# Shaping a nanobody against a ferritin-like protein

The target is a ferritin-like domain-containing protein from Methylorubrum.

Target sequence: MSAPGSLKDVYLDEMKDLWSANDQMTRAVQQLSDQASEPKLKQMLQDAVGGIGKHTDILKSLIEENGGTTSPEHCKGMEGLVTEALKHGIKEAPSDGRLRDVQIIAQYQRMSHYGLAGFGSAAAYAKALGKTDQESKLKTAVSEIYKGDEFASRLAESVERAAA

Starting nanobody, numbered sequentially rather than by an antibody scheme: EVQLVESGGGLVQPGGSLRLSCAASGRTSSIIAMGWFRQAPGQEREFVALILWSVDFTDYSDSAKGRFTISRDNAKNTVYLQMNSLKPEDTGVYFCAALVSSGNPRHYWGQGTQVTVSS

Predicted starting complex, target first:
Amino acid sequence: MSAPGSLKDVYLDEMKDLWSANDQMTRAVQQLSDQASEPKLKQMLQDAVGGIGKHTDILKSLIEENGGTTSPEHCKGMEGLVTEALKHGIKEAPSDGRLRDVQIIAQYQRMSHYGLAGFGSAAAYAKALGKTDQESKLKTAVSEIYKGDEFASRLAESVERAAA
Amino acid sequence: EVQLVESGGGLVQPGGSLRLSCAASGRTSSIIAMGWFRQAPGQEREFVALILWSVDFTDYSDSAKGRFTISRDNAKNTVYLQMNSLKPEDTGVYFCAALVSSGNPRHYWGQGTQVTVSS
């Protein structure tokens, strides 16, 4: 794959990366949900799967609208994050449910922050390209990720206090 | 570790304006977003505004759109909230939040600044 030659190419590349990242994150979050002990955490992760799906549908629509095609190349950034998430939240997770939940939330948030940065960049690119309707859809995704991450932060504080 | 100090709150009449500031210190290089939340007595903390730290992105709650403006000065590690056309419904404690992406990825919070809008 050659280097991008335009801001439109950078924009398309970012959205294709996020699509792959979201697919990988969805599978990881489903597995983490199964391992979560606290009911509020399990519900949050289940709701996140739905939200990630919604954001992925936005990406697919925008890539198609801009005449792009899905790259076969795998998102290696999210692959690394998923590997760490499954390691700490499942494979090497603490037997104590509260300690396991602390690990699960931290790993979820790392993956969520990848999306926050990516969708934020995509929205900025759409703005610079004058694609106002596309920017608006991407801004909605950013705000939903941010608010969900704020809820995860509050839950992490609660679980950490209980585990101390 | 990130420490946040809010300032600029106070008592103001309906229709008035306030400018809130939030200065971040400590390990600030890992901040990826900052935002404002508010909490009225007996209510849950609610989102007000978001700004991403490295790209040109802001967003607002429905109640803040058109009246509030979030901005940042990266060199000072400071975020601002300009609040215009204030209403009694805006009364509450305003919390600055910094979203940190490395180490312990979390929203870190200041202690809050009181905003009271009453005649």

All structures and binding effects here are computer predictions, not measurements.

## CDR3 and the target's helices

Problem: What does His107→Asp do in the binder's CDR3 loop?

Solution: It is predicted to weaken binding greatly. His107 rests against target Tyr146 and Glu150 and hydrogen-bonds to target Asp149 and Ser153. The variant cannot be placed reliably, but a negative charge probably suits this acidic patch poorly.

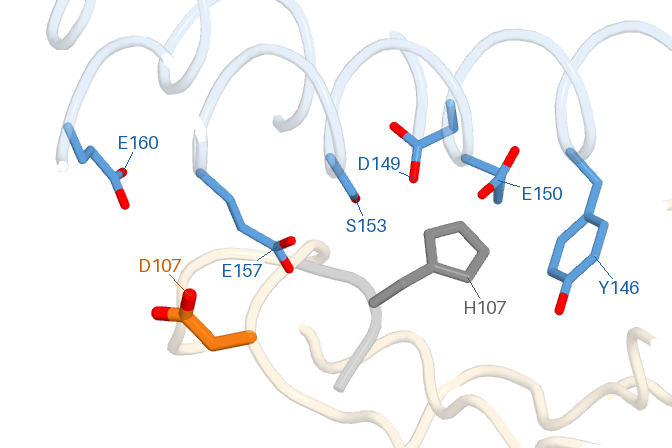
His107→Asp overlaid on the earlier pose, with the old side chain gray, the new one orange, and target residues including Tyr146, Asp149, Glu150 and Ser153 blue. In every panel, a dashed line is a polar contact in that particular model; a bond that most other predictions lack is treated as absent in the text.

Problem: How does Ser101→Pro fare in the same loop?

Solution: Computed binding drops sharply. Ser101 only grazes target His113, and the variant has no trustworthy pose. So light a contact hardly explains the loss, though proline may restrict the loop's shape.

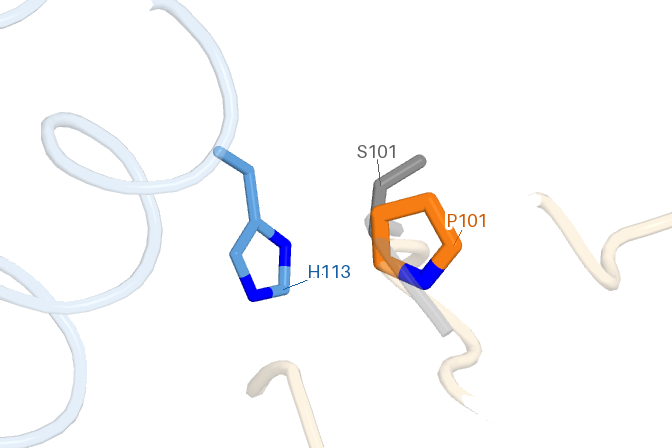
Ser101→Pro beside target His113.

Problem: What about Pro105→Asp, further along CDR3?

Solution: Predicted affinity is far lower. Pro105 lies against target Arg110, so an acid might seem a natural partner, yet no dependable binding geometry emerges. Proline's compact, rigid ring may matter more here than opposite charges.

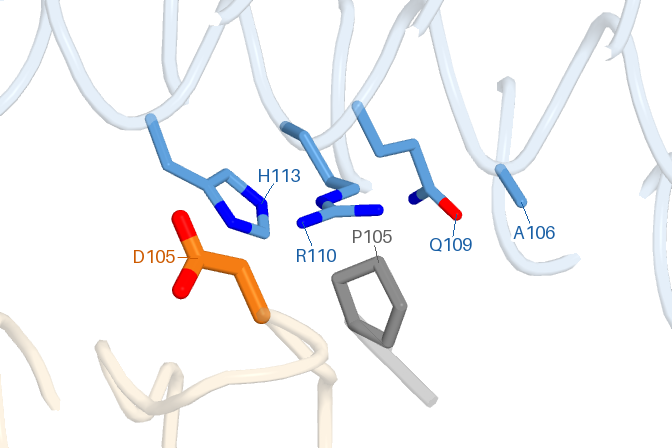
Pro105→Asp with target Ala106, Gln109, Arg110 and His113.

## CDR1 and CDR3 at the edges of the contact

Problem: Does Met34→Phe in the binder's CDR1 change anything?

Solution: Computed binding is about the same. Both side chains merely brush target Tyr146, so the aromatic ring seems to add nothing. The starting design remains the running best.

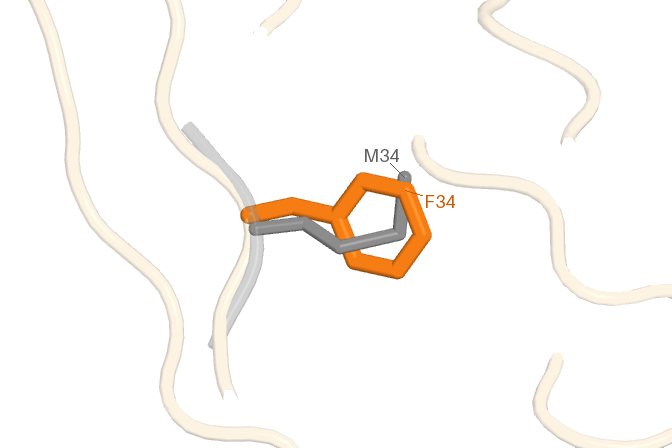
Met34→Phe, with no target residue close enough to draw.

Problem: What happens with Val100→Thr in CDR3?

Solution: The swap is expected to hurt. Valine and threonine are similar in shape, and each only skims target His113, so the contacts don't explain the result. The loop itself may prefer valine's nonpolar surface.

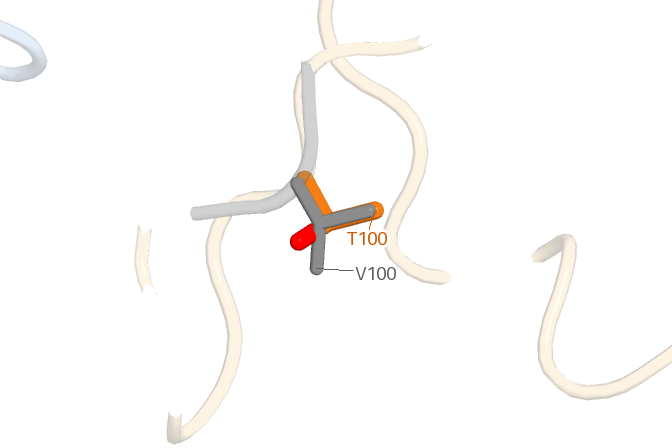
Val100→Thr, with no target residue within drawing range.

Problem: How does the design respond to Asn104→Tyr in CDR3?

Solution: It is predicted to bind more tightly and becomes the running best. Asn104 scarcely reaches target Glu160, whereas tyrosine settles against target Val102. Covering that nonpolar side chain plausibly outweighs a cost elsewhere, as binder His107 loses its packing and side-chain hydrogen bond with target Ser153.

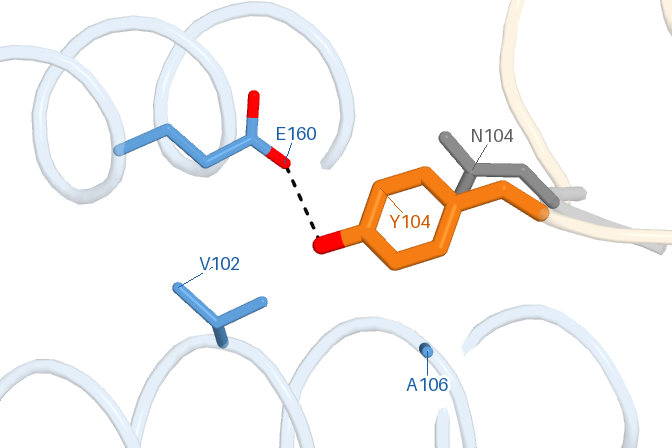
Asn104→Tyr with target Val102, Ala106 and Glu160.

## Charges in CDR2 and CDR3

Problem: With Tyr104 in place, what does Ser101→Asp do in CDR3?

Solution: Predicted affinity falls steeply, and the swap is dropped. Aspartate turns a faint touch on target His113 into close contact and a hydrogen bond. Binder Val55 gains contact with target Gly120, but binder Leu52 and Phe37 lose target Gly120 and Glu150, respectively. The new charge forms no salt bridge, which may make it costly to take out of water.

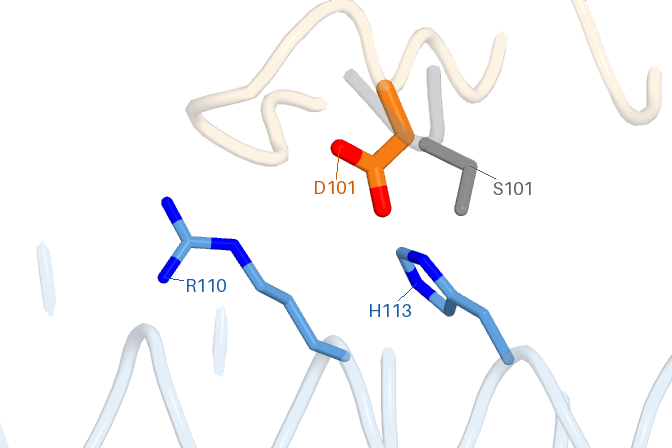
Ser101→Asp with target Arg110 and His113.

Problem: What comes of Leu50→Arg + Gly103→Arg, in CDR2 and CDR3?

Solution: Computed binding goes up, and both swaps join the running best. Arg50 keeps leucine's contact with target Tyr146. Arg103 gives up glycine's backbone hydrogen bond to target Arg110 and puts a like charge near it.

Elsewhere, binder Phe57, Tyr104 and Pro105 gain contacts with target Gly120, Ala106 and His113, respectively. Binder Phe37 loses target Glu150, and binder Phe47 loses target Tyr146 and Lys147. The new loop contacts may outweigh these costs, but neither swap can be credited alone.

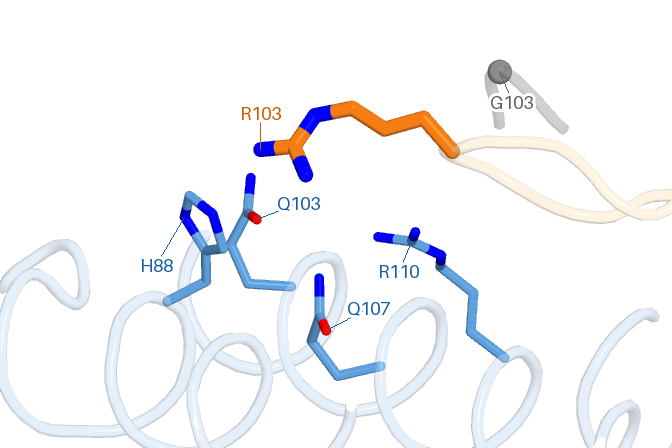
Gly103→Arg with target His88, Gln103, Gln107 and Arg110.

Problem: How does Asp56→Gly play out in CDR2?

Solution: It is expected to hurt badly, and the pose becomes uncertain. Asp56 forms a salt bridge with target Lys127 in the starting design, but by this round it only brushes that residue and target Ala124. Those contacts explain little; glycine may make the loop too flexible.

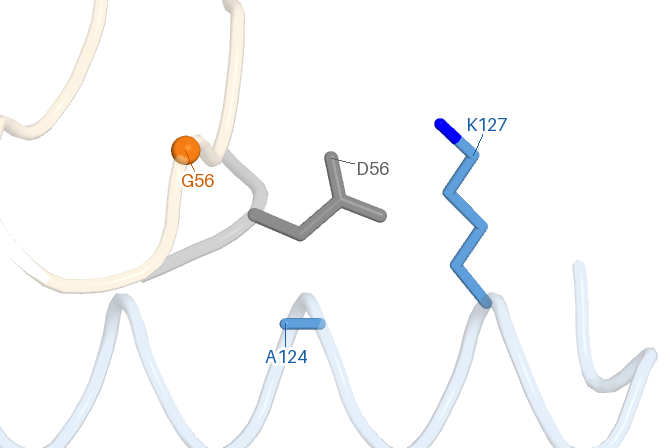
Asp56→Gly overlaid on the earlier pose, with target Ala124 and Lys127.

Problem: What does Ser101→Asp do in a binder carrying Arg50 and Arg103?

Solution: Here it is predicted to strengthen binding, and it is kept. By now Ser101 already sits against target His113 and hydrogen-bonds to it. Aspartate preserves this and adds a salt bridge to target Arg110. That arginine also gains a backbone hydrogen bond from binder Ser102 and is no longer crowded by the charge of binder Arg103.

The same swap is strongly disfavored before the arginine pair arrives. A likely reading is that the pair creates a setting in which the acid can find a charged partner.

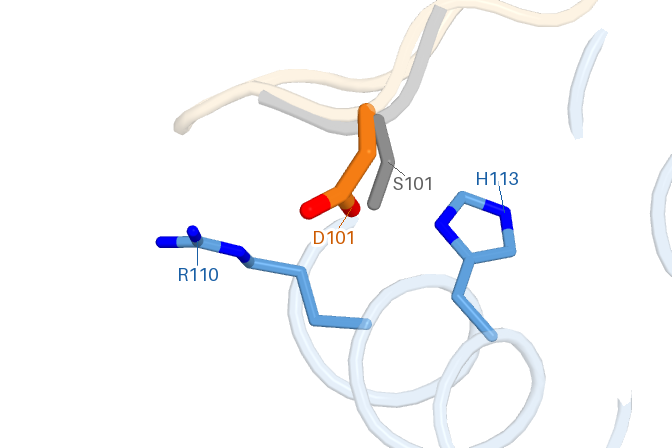
Ser101→Asp beside target Arg110 and His113.

## Nonpolar side chains along CDR3

Problem: What is the effect of Leu99→Phe + Pro105→Val in CDR3?

Solution: The variant is predicted to bind much more weakly and has no reliable placement. In the running best, Leu99 touches target His113 and Tyr146, while Pro105 nestles among target Ala106, Gln109, Arg110 and His113. Added bulk or the loss of proline's ring could spoil that fit, but this round cannot separate the two.

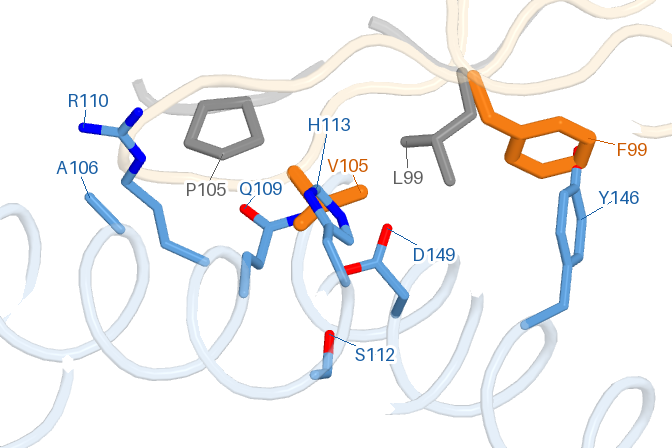
Leu99→Phe + Pro105→Val overlaid on the earlier pose, with target residues including Ala106, Arg110, His113 and Tyr146.

Problem: How does Tyr104→Asp fare in this loop?

Solution: Computed binding goes down a long way. Tyr104 now covers target Val102 and Ala106 and hydrogen-bonds to target Gln103. The variant's pose is unresolved, but a short acid seems ill suited to a nonpolar patch near target Glu160.

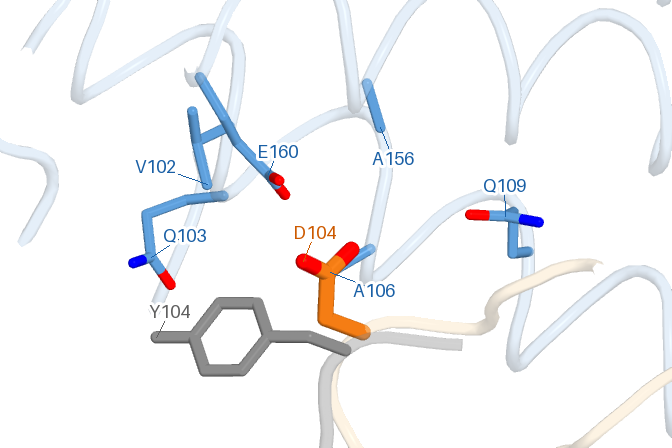
Tyr104→Asp overlaid on the earlier pose, with target residues including Val102, Gln103, Ala106 and Glu160.

Problem: And Tyr104→Met at the same position?

Solution: Predicted affinity is lower, though the loss is smaller than with aspartate. Methionine only grazes target Val102, Ala106 and Glu160, and the hydrogen bond to target Gln103 is gone. Being nonpolar is apparently not enough to replace tyrosine's broad ring and hydroxyl.

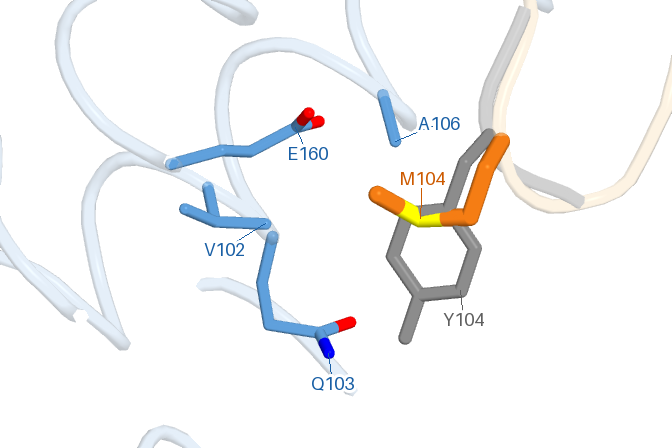
Tyr104→Met with target Val102, Gln103, Ala106 and Glu160.

Problem: What does Val100→Tyr do nearby in CDR3?

Solution: It is predicted to weaken binding markedly. Tyrosine, like valine, hardly reaches target His113. Meanwhile, binder Phe37 loses contact with target Tyr146, and binder Arg106 loses its salt bridge to target Glu157. Together with the threonine result, this suggests that a compact, nonpolar residue here supports the loop's shape.

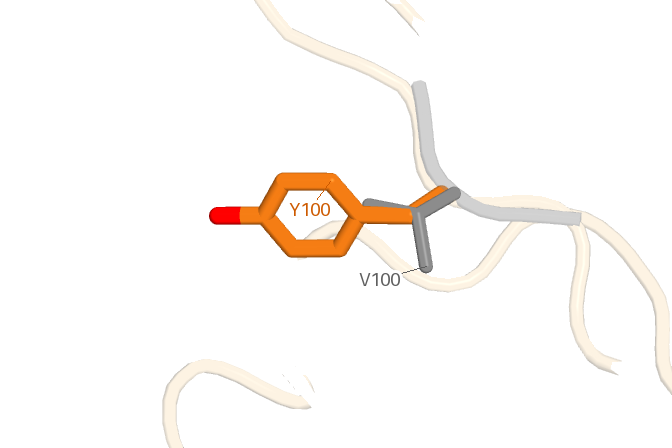
Val100→Tyr, with no target residue near enough to show.

## Around target Lys139, His88 and Asp149

Problem: What follows from Thr58→Asp + Arg103→Leu, in CDR2 and CDR3?

Solution: The pair is expected to hurt severely, leaving no credible pose. In the running best, Thr58 makes a backbone hydrogen bond to target Lys139, and Arg103 leans on target His88. Either interaction could be disturbed, so neither swap can be singled out.

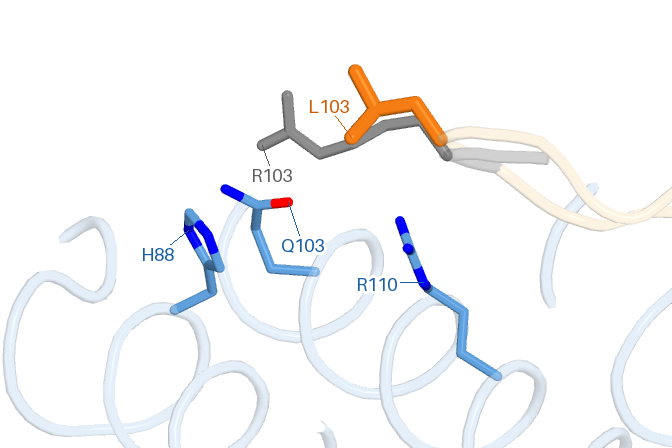
Arg103→Leu with target His88, Gln103 and Arg110.

Problem: How about Asp56→Tyr + Asp59→Glu, both in CDR2?

Solution: Predicted affinity is much lower. Binder position 56 stays at the fringe of target Ala124, while the longer acid at 59 trades contact with target Lys139 for a hydrogen bond to target Ser143. Binder Val55 gains target Ser121, but binder Phe37, Leu52 and Arg106 lose their packing with target Tyr146, Leu116 and Glu157, respectively. Those scattered losses suggest a poorer overall fit.

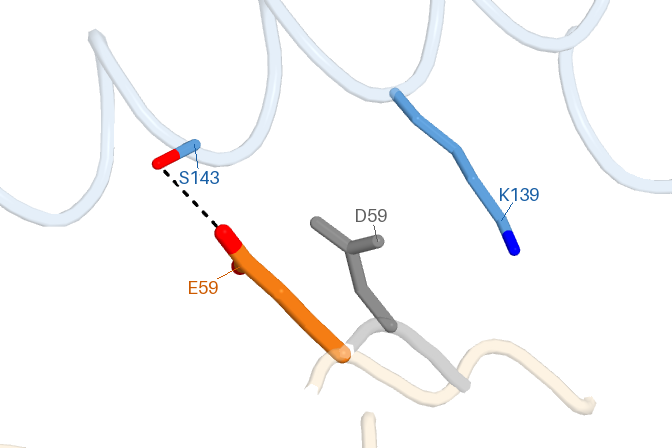
Asp59→Glu with target Lys139 and Ser143.

Problem: What does Leu99→Lys do in CDR3?

Solution: Computed binding falls sharply, so leucine stays. Lysine keeps contact with target His113, hydrogen-bonds to it and forms a salt bridge with target Asp149, while binder Val55 gains target Gly120 and Ser121. However, leucine's contact with target Tyr146 disappears, binder His107 loses its hydrogen bond to target Asp149, and binder Arg106 parts from target Glu157. The new polar links seem to come at the expense of more useful ones.

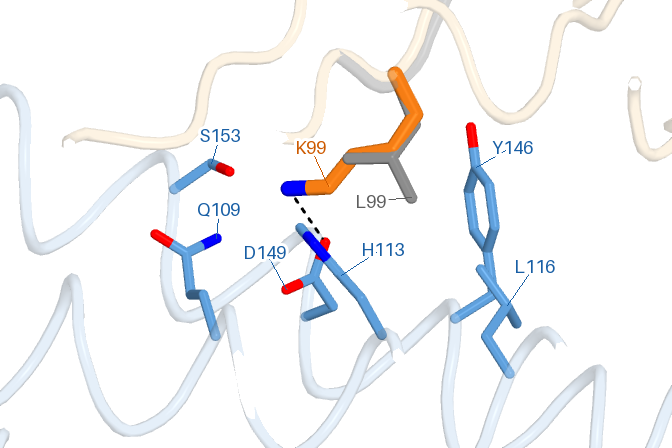
Leu99→Lys with target residues including His113, Tyr146 and Asp149.

## The whole interface

The overall best design carries Leu50→Arg + Ser101→Asp + Gly103→Arg + Asn104→Tyr. It is predicted to bind far more tightly than the start, with a confidently modelled interface.

Final sequence: EVQLVESGGGLVQPGGSLRLSCAASGRTSSIIAMGWFRQAPGQEREFVARILWSVDFTDYSDSAKGRFTISRDNAKNTVYLQMNSLKPEDTGVYFCAALVDSRYPRHYWGQGTQVTVSS

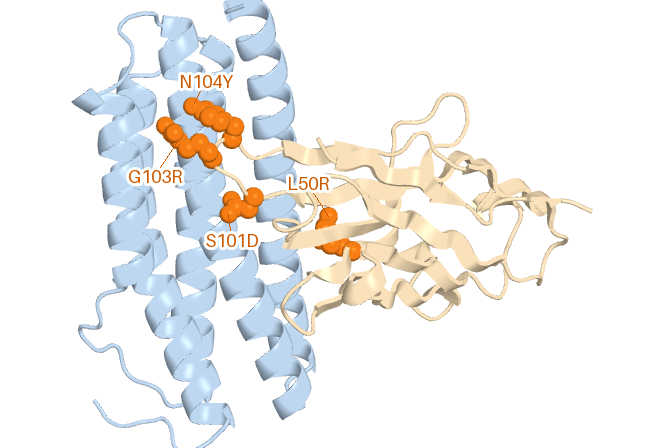
The final complex, with the target pale blue, the binder pale orange and side chains that differ from the start as orange spheres.

The predictions favor a binder whose CDR3 matches the target patch by patch. Tyr104 offers a ring to target Val102 and Ala106, Pro105 fits beside target Arg110, and Leu99 spans target His113 and Tyr146. An acid at binder position 101 is favored when it can pair with target Arg110, seen here only with binder Arg50 and Arg103 present. Binder His107 hydrogen-bonds to target Asp149, and binder Arg106 supplies positive charge to target Glu157 and Glu160.

Outside CDR3, binder Phe37 and Arg50 meet target Tyr146, while nonpolar binder Leu52 and Phe57 cover the surface around target Leu116, Ala123 and Val142.

The predictions disfavor acids at binder positions 104, 105 and 107, methionine at 104, proline at 101, glycine at 56, lysine at 99, and polar or bulky replacements for binder Val100. They tend to favor a new hydrogen bond or salt bridge when the surrounding contacts survive it.